# Mutational analysis of a nanobody against a helix-turn-helix protein

The surface covered by the binder was a largely helical face of a helix-turn-helix protein from Micromonosporaceae, where arginines lay among serines and exposed hydrophobic side chains. The binder was a nanobody of 112 residues.

Target sequence: MSGNLPTPYAELADIIASLPLLLREARRTRRLSLRAAAKELGMSFSTVSRIEAGDDCALSNAIAVLRWLDRMPIGGAS

Starting nanobody: EVQLVESGGGLVQAGGSLRLSCVASGITIGDDAMAWYRQPPGNERDWVATIDGDDIDYADSVKGRFTVSRDNAKNTLYLQMNSLEPEDTATYYCWDHDNMIWGQGTLVTVSS

Computed backbone of the complex, before any changes:
């Protein structure tokens, strides 16, 4: 199917698929170690590492990451 | 060239033990966050354990049977696998989180 304009569901899927990159970039921009980011996210350091490695995560973890990204947008803390 | 090379895999009977090694070259692993993953034949890759500094987390399926350690003098990460079960049969991969590098894998086959 040729993609003209993405649907809202396609846009959401793209954001979710990019979650490993988004999390890694935000963590590095905010100068957080794996352990420090885990503390802010309310998850284990191994869970943060697995998300950044591209593993599937529980929906609750994906939601937590998205809300965390929104609180301190990448590049917005200048 | 930067790489991770796993070794120590092989054929072992159920209940047996193996120690896997992951030797880094071209980088110093130090206190990097690192992990072990495994891919059973014909299945998706599963997380096994993650080490960050002195803290280690294990997948529930391997807790109490597997132990991660490292020897910085040898630039090596280890996975000690005890009480092996046929379900542990997989190719085991080393992952360096800080450098985003996978090893090539070492096959472990556990026979009943």
């Amino acid at each position: 199917m040729s993609g003209n304009l993405p649907t809202p569901y396609a846009e959401l899927a793209d954001i979710i698929a990019s979650l490993p990159l988004l999390l890694r970039e935000a963590r590095r921009t905010r100068r957080l170690s794996l352990r420090a980011a885990a503390k802010e996210l309310g998850m284990s350091f191994s869970t943060v590492s697995r998300i950044e490695a591209g593993d599937d995560c529980a929906l609750s973890n994906a939601i937590a990451v998205l809300r965390w990204l929104d609180r301190m947008p990448i590049g917005g803390a200048s | 060239e930067v790489q991770l090379v796993e070794s120590g895999g092989g054929l072992v009977q159920a209940g047996g033990s193996l120690r896997l090694s992951c030797v880094a070259s071209g980088i110093t692993i130090g206190d990097d966050a690192m992990a072990w993953y495994r891919q059973p034949p014909g299945n998706e890759r599963d997380w096994v354990a993650t080490i960050d500094g002195d803290d280690i987390d294990y997948a529930d399926s391997v807790k109490g049977r597997f132990t991660v350690s490292r020897d910085n003098a040898k630039n090596t990460l280890y996975l000690q696998m005890n009480s092996l079960e046929p379900e542990d049969t997989a190719t085991y991969y080393c992952w360096d989180h800080d450098n985003m590098i996978w090893g090539q894998g070492t096959l472990v086959t556990v026979s009943s």

Every structure and every effect on binding described here was a computed estimate, and none was measured. Residues were numbered sequentially along each chain, without an antibody numbering scheme. A script chose the mutations, all in the binder, and each variant was built from and compared with the best design so far, the incumbent.

## CDR1 and CDR3

The first variant combined Asp32Glu in CDR1 with Trp95Phe in CDR3. Asp32 had no persistent target contact, while Trp95 rested on target Ala53. The pair was predicted to be advantageous and became the incumbent. Glu32 remained unengaged, but Phe95 reached both Glu52 and Ala53 of the target, and binder Tyr37 gained a hydrogen bond to target Asp55. The smaller ring may have let this edge settle more closely.

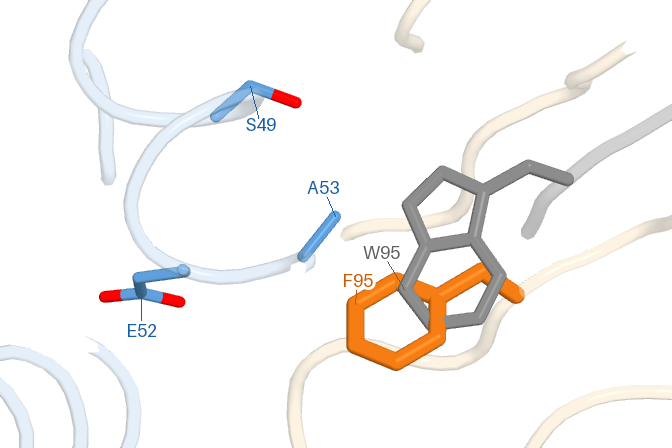
Trp95Phe near target Ser49, Glu52 and Ala53, with the old side chain gray, the new one orange and target residues blue. Throughout, dashed lines are the polar contacts of just the one model drawn; the text goes by what most predictions agree on, which may be fewer bonds.

Phe95Gly and Asp98Leu then replaced the ring over target Glu52 and Ala53 and an aspartate whose backbone hydrogen-bonded to target Arg24. The calculation strongly disfavored this variant and yielded no reliable binding mode. Loss of the aromatic surface was a plausible cause, although the two mutations could not be separated.

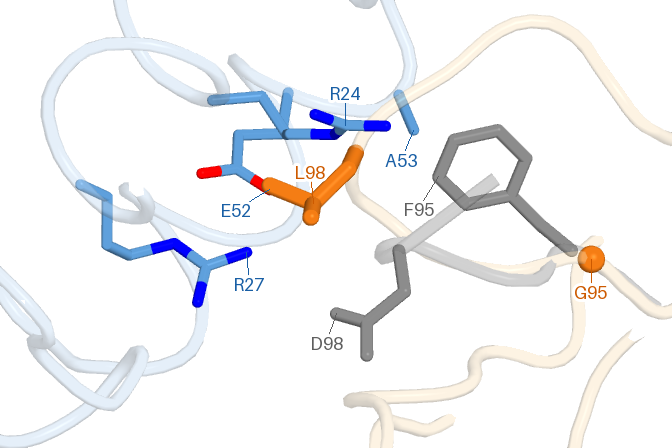
Asp98Leu and Phe95Gly laid onto the earlier design's pose, with target Arg24, Arg27, Glu52 and Ala53.

Ala33Phe enlarged a residue lying against target Leu34, and Phe95Pro again removed the ring beside target Glu52 and Ala53. Together they were predicted to be severely damaging. The binder could not be placed with confidence; crowding at position 33 or distortion of the strand by proline might have been responsible.

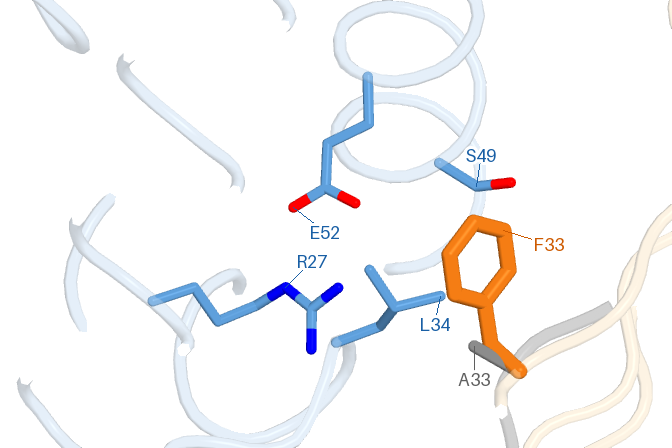
Ala33Phe laid onto the earlier design's pose, with target Arg27, Leu34, Ser49 and Glu52.

Phe95Trp alone restored the original residue at that same contact with target Glu52 and Ala53. It was predicted to destabilize the complex. Tryptophan touched only Ala53, and binder Asp52 lost its hold on target Leu34, suggesting that the larger ring shifted the binder. This reversion isolated a predicted preference for phenylalanine over tryptophan.

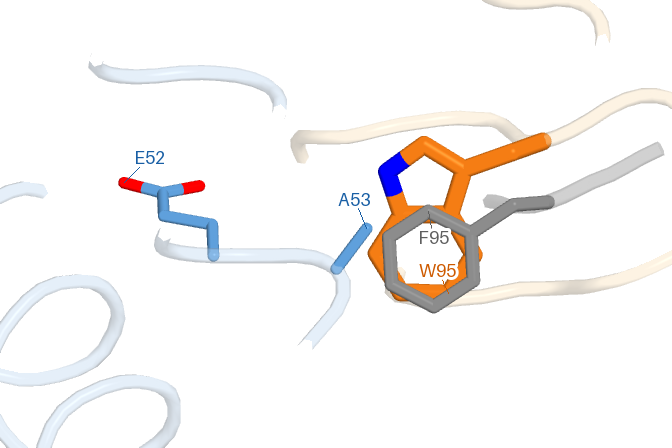
Phe95Trp beside target Glu52 and Ala53.

Asn99Ser shortened a CDR3 residue that only grazed target Arg24. The calculation favored it, and it was carried forward. Ser99 made no lasting target contact, and the backbone of binder His97 lost a hydrogen bond to Arg24, so the contacts did not explain the gain.

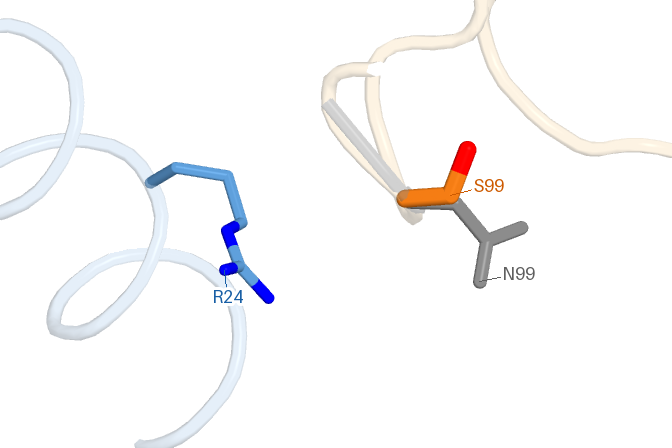
Asn99Ser near target Arg24.

## CDR2 and the target's arginines

Ile51Asp and Asp52Lys altered neighboring CDR2 residues. Ile51 brushed target Phe45, whereas Asp52 contacted target Leu34 and Phe45 and hydrogen-bonded to the Leu34 backbone. The combination was predicted to be highly deleterious, and no dependable pose emerged. It may have buried a charge at position 51, usually part of the nanobody core, or brought lysine too near target Arg35.

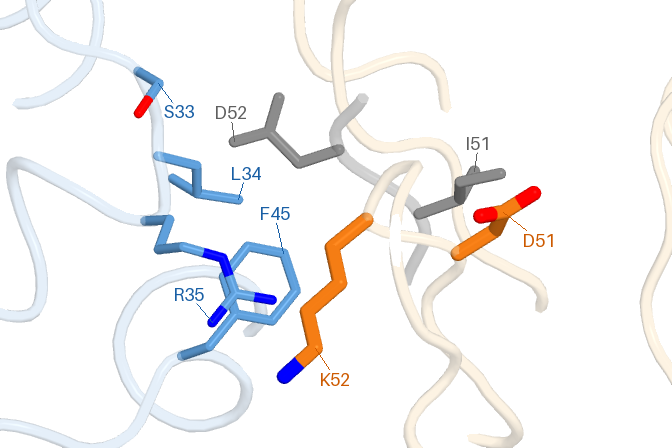
Asp52Lys and Ile51Asp with target Ser33, Leu34, Arg35 and Phe45.

In CDR3, Asp98Lys reversed the charge of a residue that now formed a salt bridge with target Arg28, besides its backbone hydrogen bond to target Arg24. The mutation was predicted to be neutral, and the incumbent stayed. Lys98 kept only the backbone bond, but binder Glu32 gained salt bridges to target Arg24 and Arg27, and the His97 backbone bond returned, possibly in compensation.

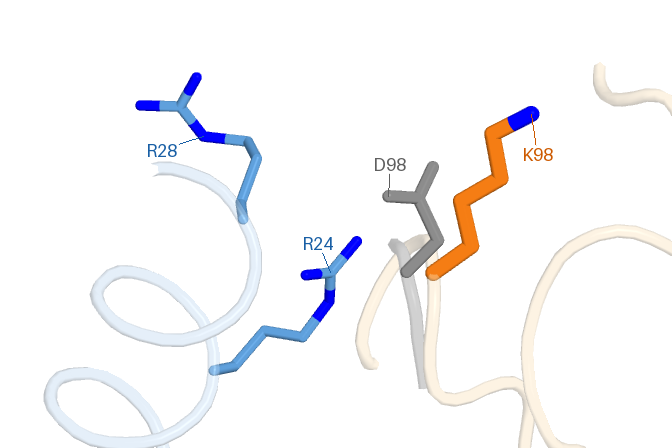
Asp98Lys with target Arg24 and Arg28.

Asp98Gly removed the side chain that paired with target Arg28 altogether. This was predicted to be tolerated, without displacing the incumbent. The backbone bond persisted, and the same new contacts appeared at binder Glu32 and His97. The salt bridge from position 98 thus seemed dispensable in this background, perhaps because another acid could serve the arginine cluster.

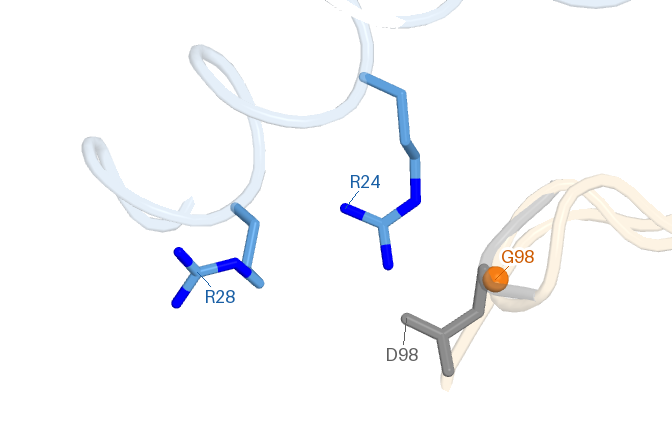
Asp98Gly with target Arg24 and Arg28.

Asp55Glu was next paired with Phe95Trp. Binder Asp55 lay against target Phe45 and formed a salt bridge with target Arg35, while Phe95 covered target Glu52 and Ala53. The variant was disfavored by the calculation. Glu55 touched the same residues without the salt bridge, and Trp95 lost Glu52. Because tryptophan alone had been unfavorable, the effect of glutamate remained uncertain.

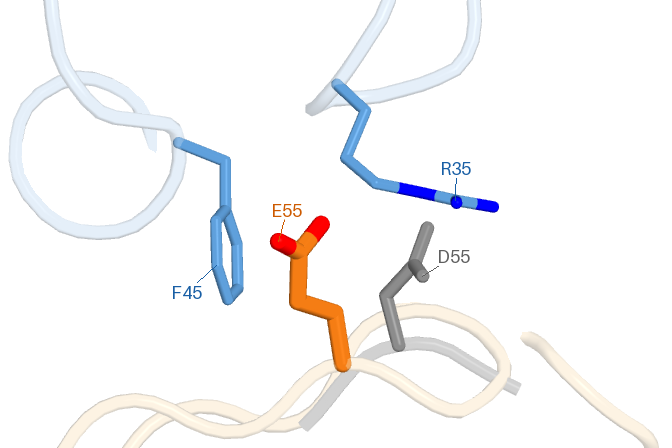
Asp55Glu with target Arg35 and Phe45.

## The patch around target Leu34 and Phe45

Asp52Gln and Asp57Ala removed two CDR2 charges. Asp52 contacted target Leu34 and Phe45 and bonded to the Leu34 backbone; Asp57 touched Phe45 and hydrogen-bonded to target Ser46. The pair was predicted to stabilize the complex and became the incumbent. Gln52 retained the backbone bond and lay against target Ser33 and Phe45, while Ala57 kept only the Phe45 contact. Binder Glu32 also gained a salt bridge to target Arg27. Neutral residues probably cost less to shield from water beside an aromatic ring, though neither mutation could be credited alone.

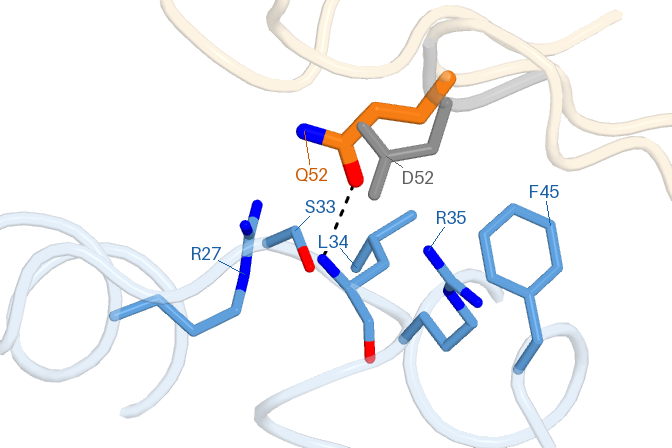
Asp52Gln with target Arg27, Ser33, Leu34, Arg35 and Phe45.

Gln52Tyr exchanged the amide bonded to the target Leu34 backbone for a ring. The predicted effect was strongly deleterious. Tyr52 contacted target Ser33, Leu34 and Phe45 but lacked the hydrogen bond that both aspartate and glutamine had made. Added bulk apparently could not substitute for that polar anchor.

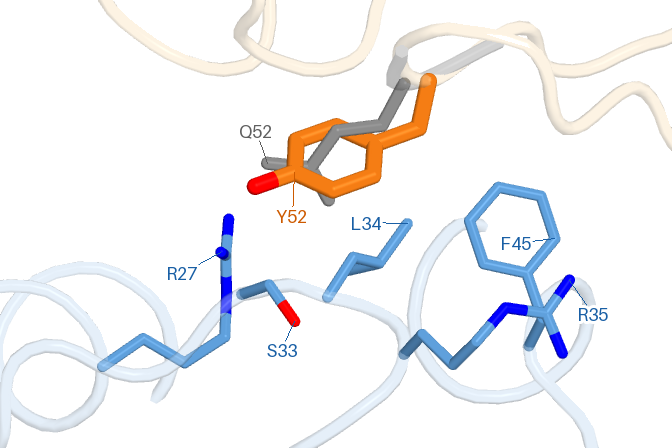
Gln52Tyr with target Arg27, Ser33, Leu34, Arg35 and Phe45.

Gln52Asp and Phe95Trp reverted both the glutamine beside target Ser33, Leu34 and Phe45 and the phenylalanine over target Glu52 and Ala53. The double reversion was predicted to be damaging. Asp52 kept the backbone bond but lost Ser33. Trp95 reached both Glu52 and Ala53 this time, so a missing Glu52 contact was not the whole explanation for tryptophan's poor showing. Binder Trp102 lost contact with Ala53, again consistent with a displaced binder.

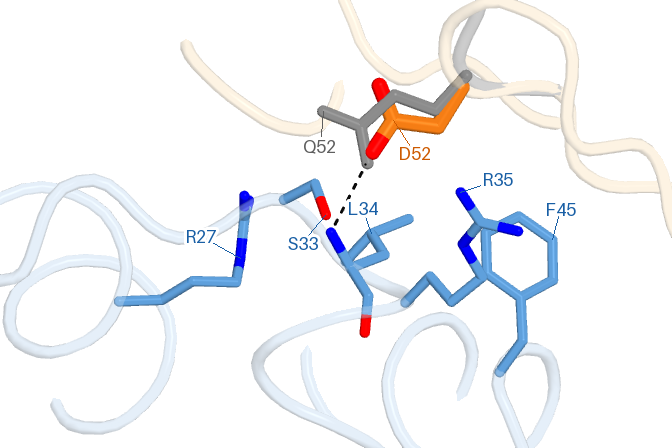
Gln52Asp with target Arg27, Ser33, Leu34, Arg35 and Phe45.

## CDR3 at target Ala53 and Arg24

Phe95Leu and Asp98Thr replaced the ring on target Glu52 and Ala53 and an aspartate that by then formed salt bridges with target Arg24 and Arg28. The calculation disfavored the pair. Leu95 touched only Ala53, Thr98 made marginal contact with Arg24, and binder Glu32 lost its bridge to target Arg27. Leucine may have covered the helix less well, and no new salt bridge offset the loss of the aspartate.

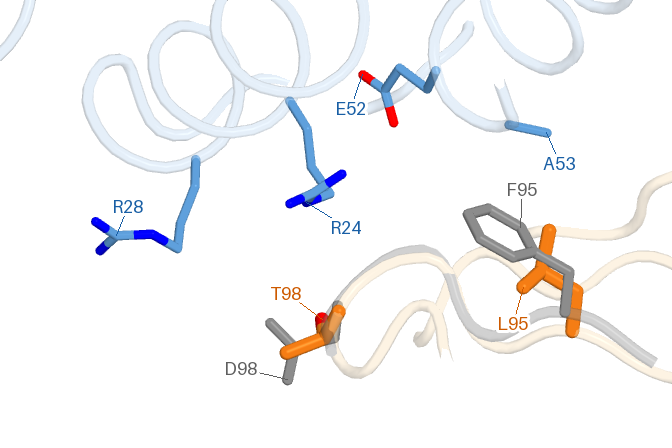
Asp98Thr and Phe95Leu with target Arg24, Arg28, Glu52 and Ala53.

## The region of target Ser49 and Arg35

Thr50Tyr enlarged a CDR2 residue that rested on target Phe45 and hydrogen-bonded to target Ser49. It was predicted to destabilize the complex greatly. Tyr50 contacted target Leu34 and Phe45 but lost Ser49, and binder Tyr37 moved from target Asp55 toward Ser49 and Arg50. The ring was probably too large for this central site and forced a rearrangement.

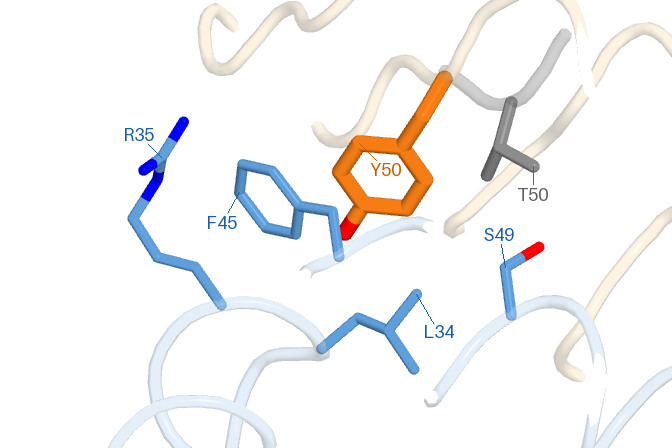
Thr50Tyr with target Leu34, Arg35, Phe45 and Ser49.

Thr50Gly and Asp55Asn removed the threonine between target Phe45 and Ser49 and neutralized the binder's salt-bridge partner for target Arg35. A large deleterious effect was predicted. Gly50 scarcely reached Phe45, and Asn55 hydrogen-bonded to Arg35 but lost Phe45. A cavity, a weaker electrostatic interaction or both could have accounted for the result.

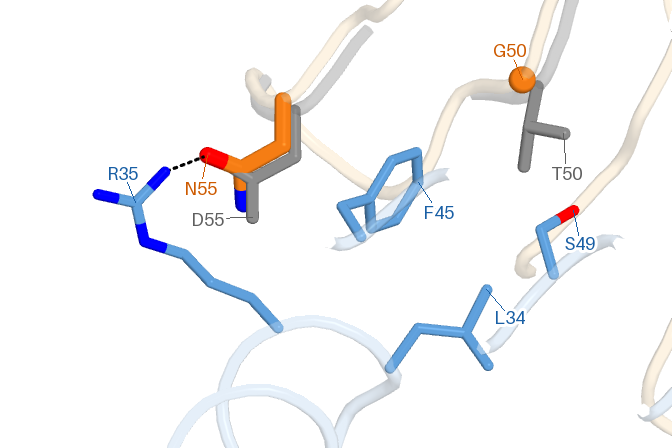
Asp55Asn and Thr50Gly with target Leu34, Arg35, Phe45 and Ser49.

Glu32Tyr and Asp55Glu changed two acids: Glu32 formed salt bridges with target Arg24 and Arg27, and binder Asp55 with target Arg35. This variant was predicted to be damaging. Tyr32 had no stable target contact, whereas Glu55 preserved the Arg35 bridge and the Phe45 contact. Binder Glu44 also came near the like charge of target Asp56. The lost bridges at position 32 were a likely cause, but were not tested alone.

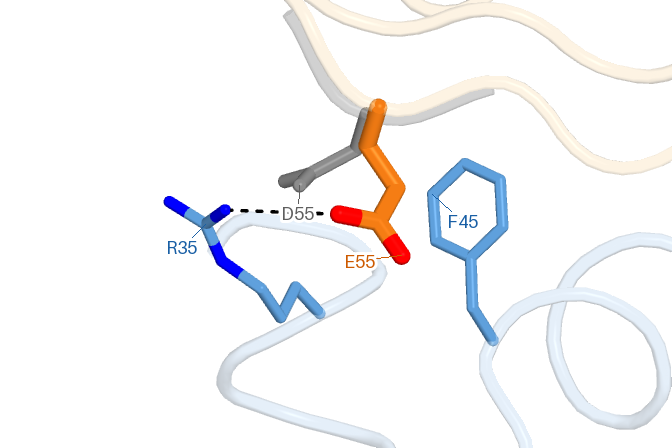
Asp55Glu with target Arg35 and Phe45.

## The complete interface

The best design overall carried Asp32Glu, Asp52Gln, Asp57Ala, Trp95Phe and Asn99Ser. It was strongly favored over the starting nanobody by the calculation, and its interface was predicted with confidence.

Final nanobody: EVQLVESGGGLVQAGGSLRLSCVASGITIGDEAMAWYRQPPGNERDWVATIQGDDIAYADSVKGRFTVSRDNAKNTLYLQMNSLEPEDTATYYCFDHDSMIWGQGTLVTVSS

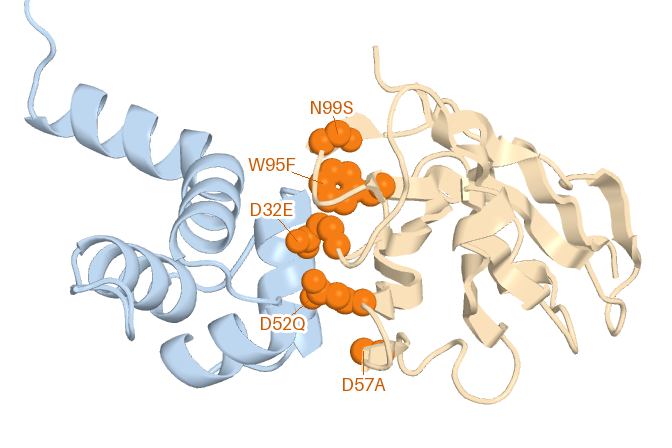
The whole final complex, with the target pale blue, the binder pale orange and side chains that differ from the start as orange spheres.

The predictions favored closely fitted, uncharged residues at the center of this interface. The best-supported choices were binder Phe95 over target Glu52 and Ala53, Thr50 between target Phe45 and Ser49, and a hydrogen-bonding side chain at position 52 for the target Leu34 backbone. Gln52 was favored together with Ala57, and serine was preferred at position 99 for reasons the contacts did not reveal. Binder Tyr37, Trp47, His97, Met100 and Trp102 also lined the modelled interface but were never varied.

Around the edge, the predictions favored acids facing the target's arginines: binder Glu32 for Arg24 and Arg27, and binder Asp55 for Arg35, although this evidence came from paired mutations. Position 98 appeared more permissive. The calculations argued against tryptophan at position 95 and tyrosine at position 50 or 52. Less directly, they also discouraged losing the ring at 95, glycine at 50, bulk at 33, and an acid at 51 combined with a base at 52.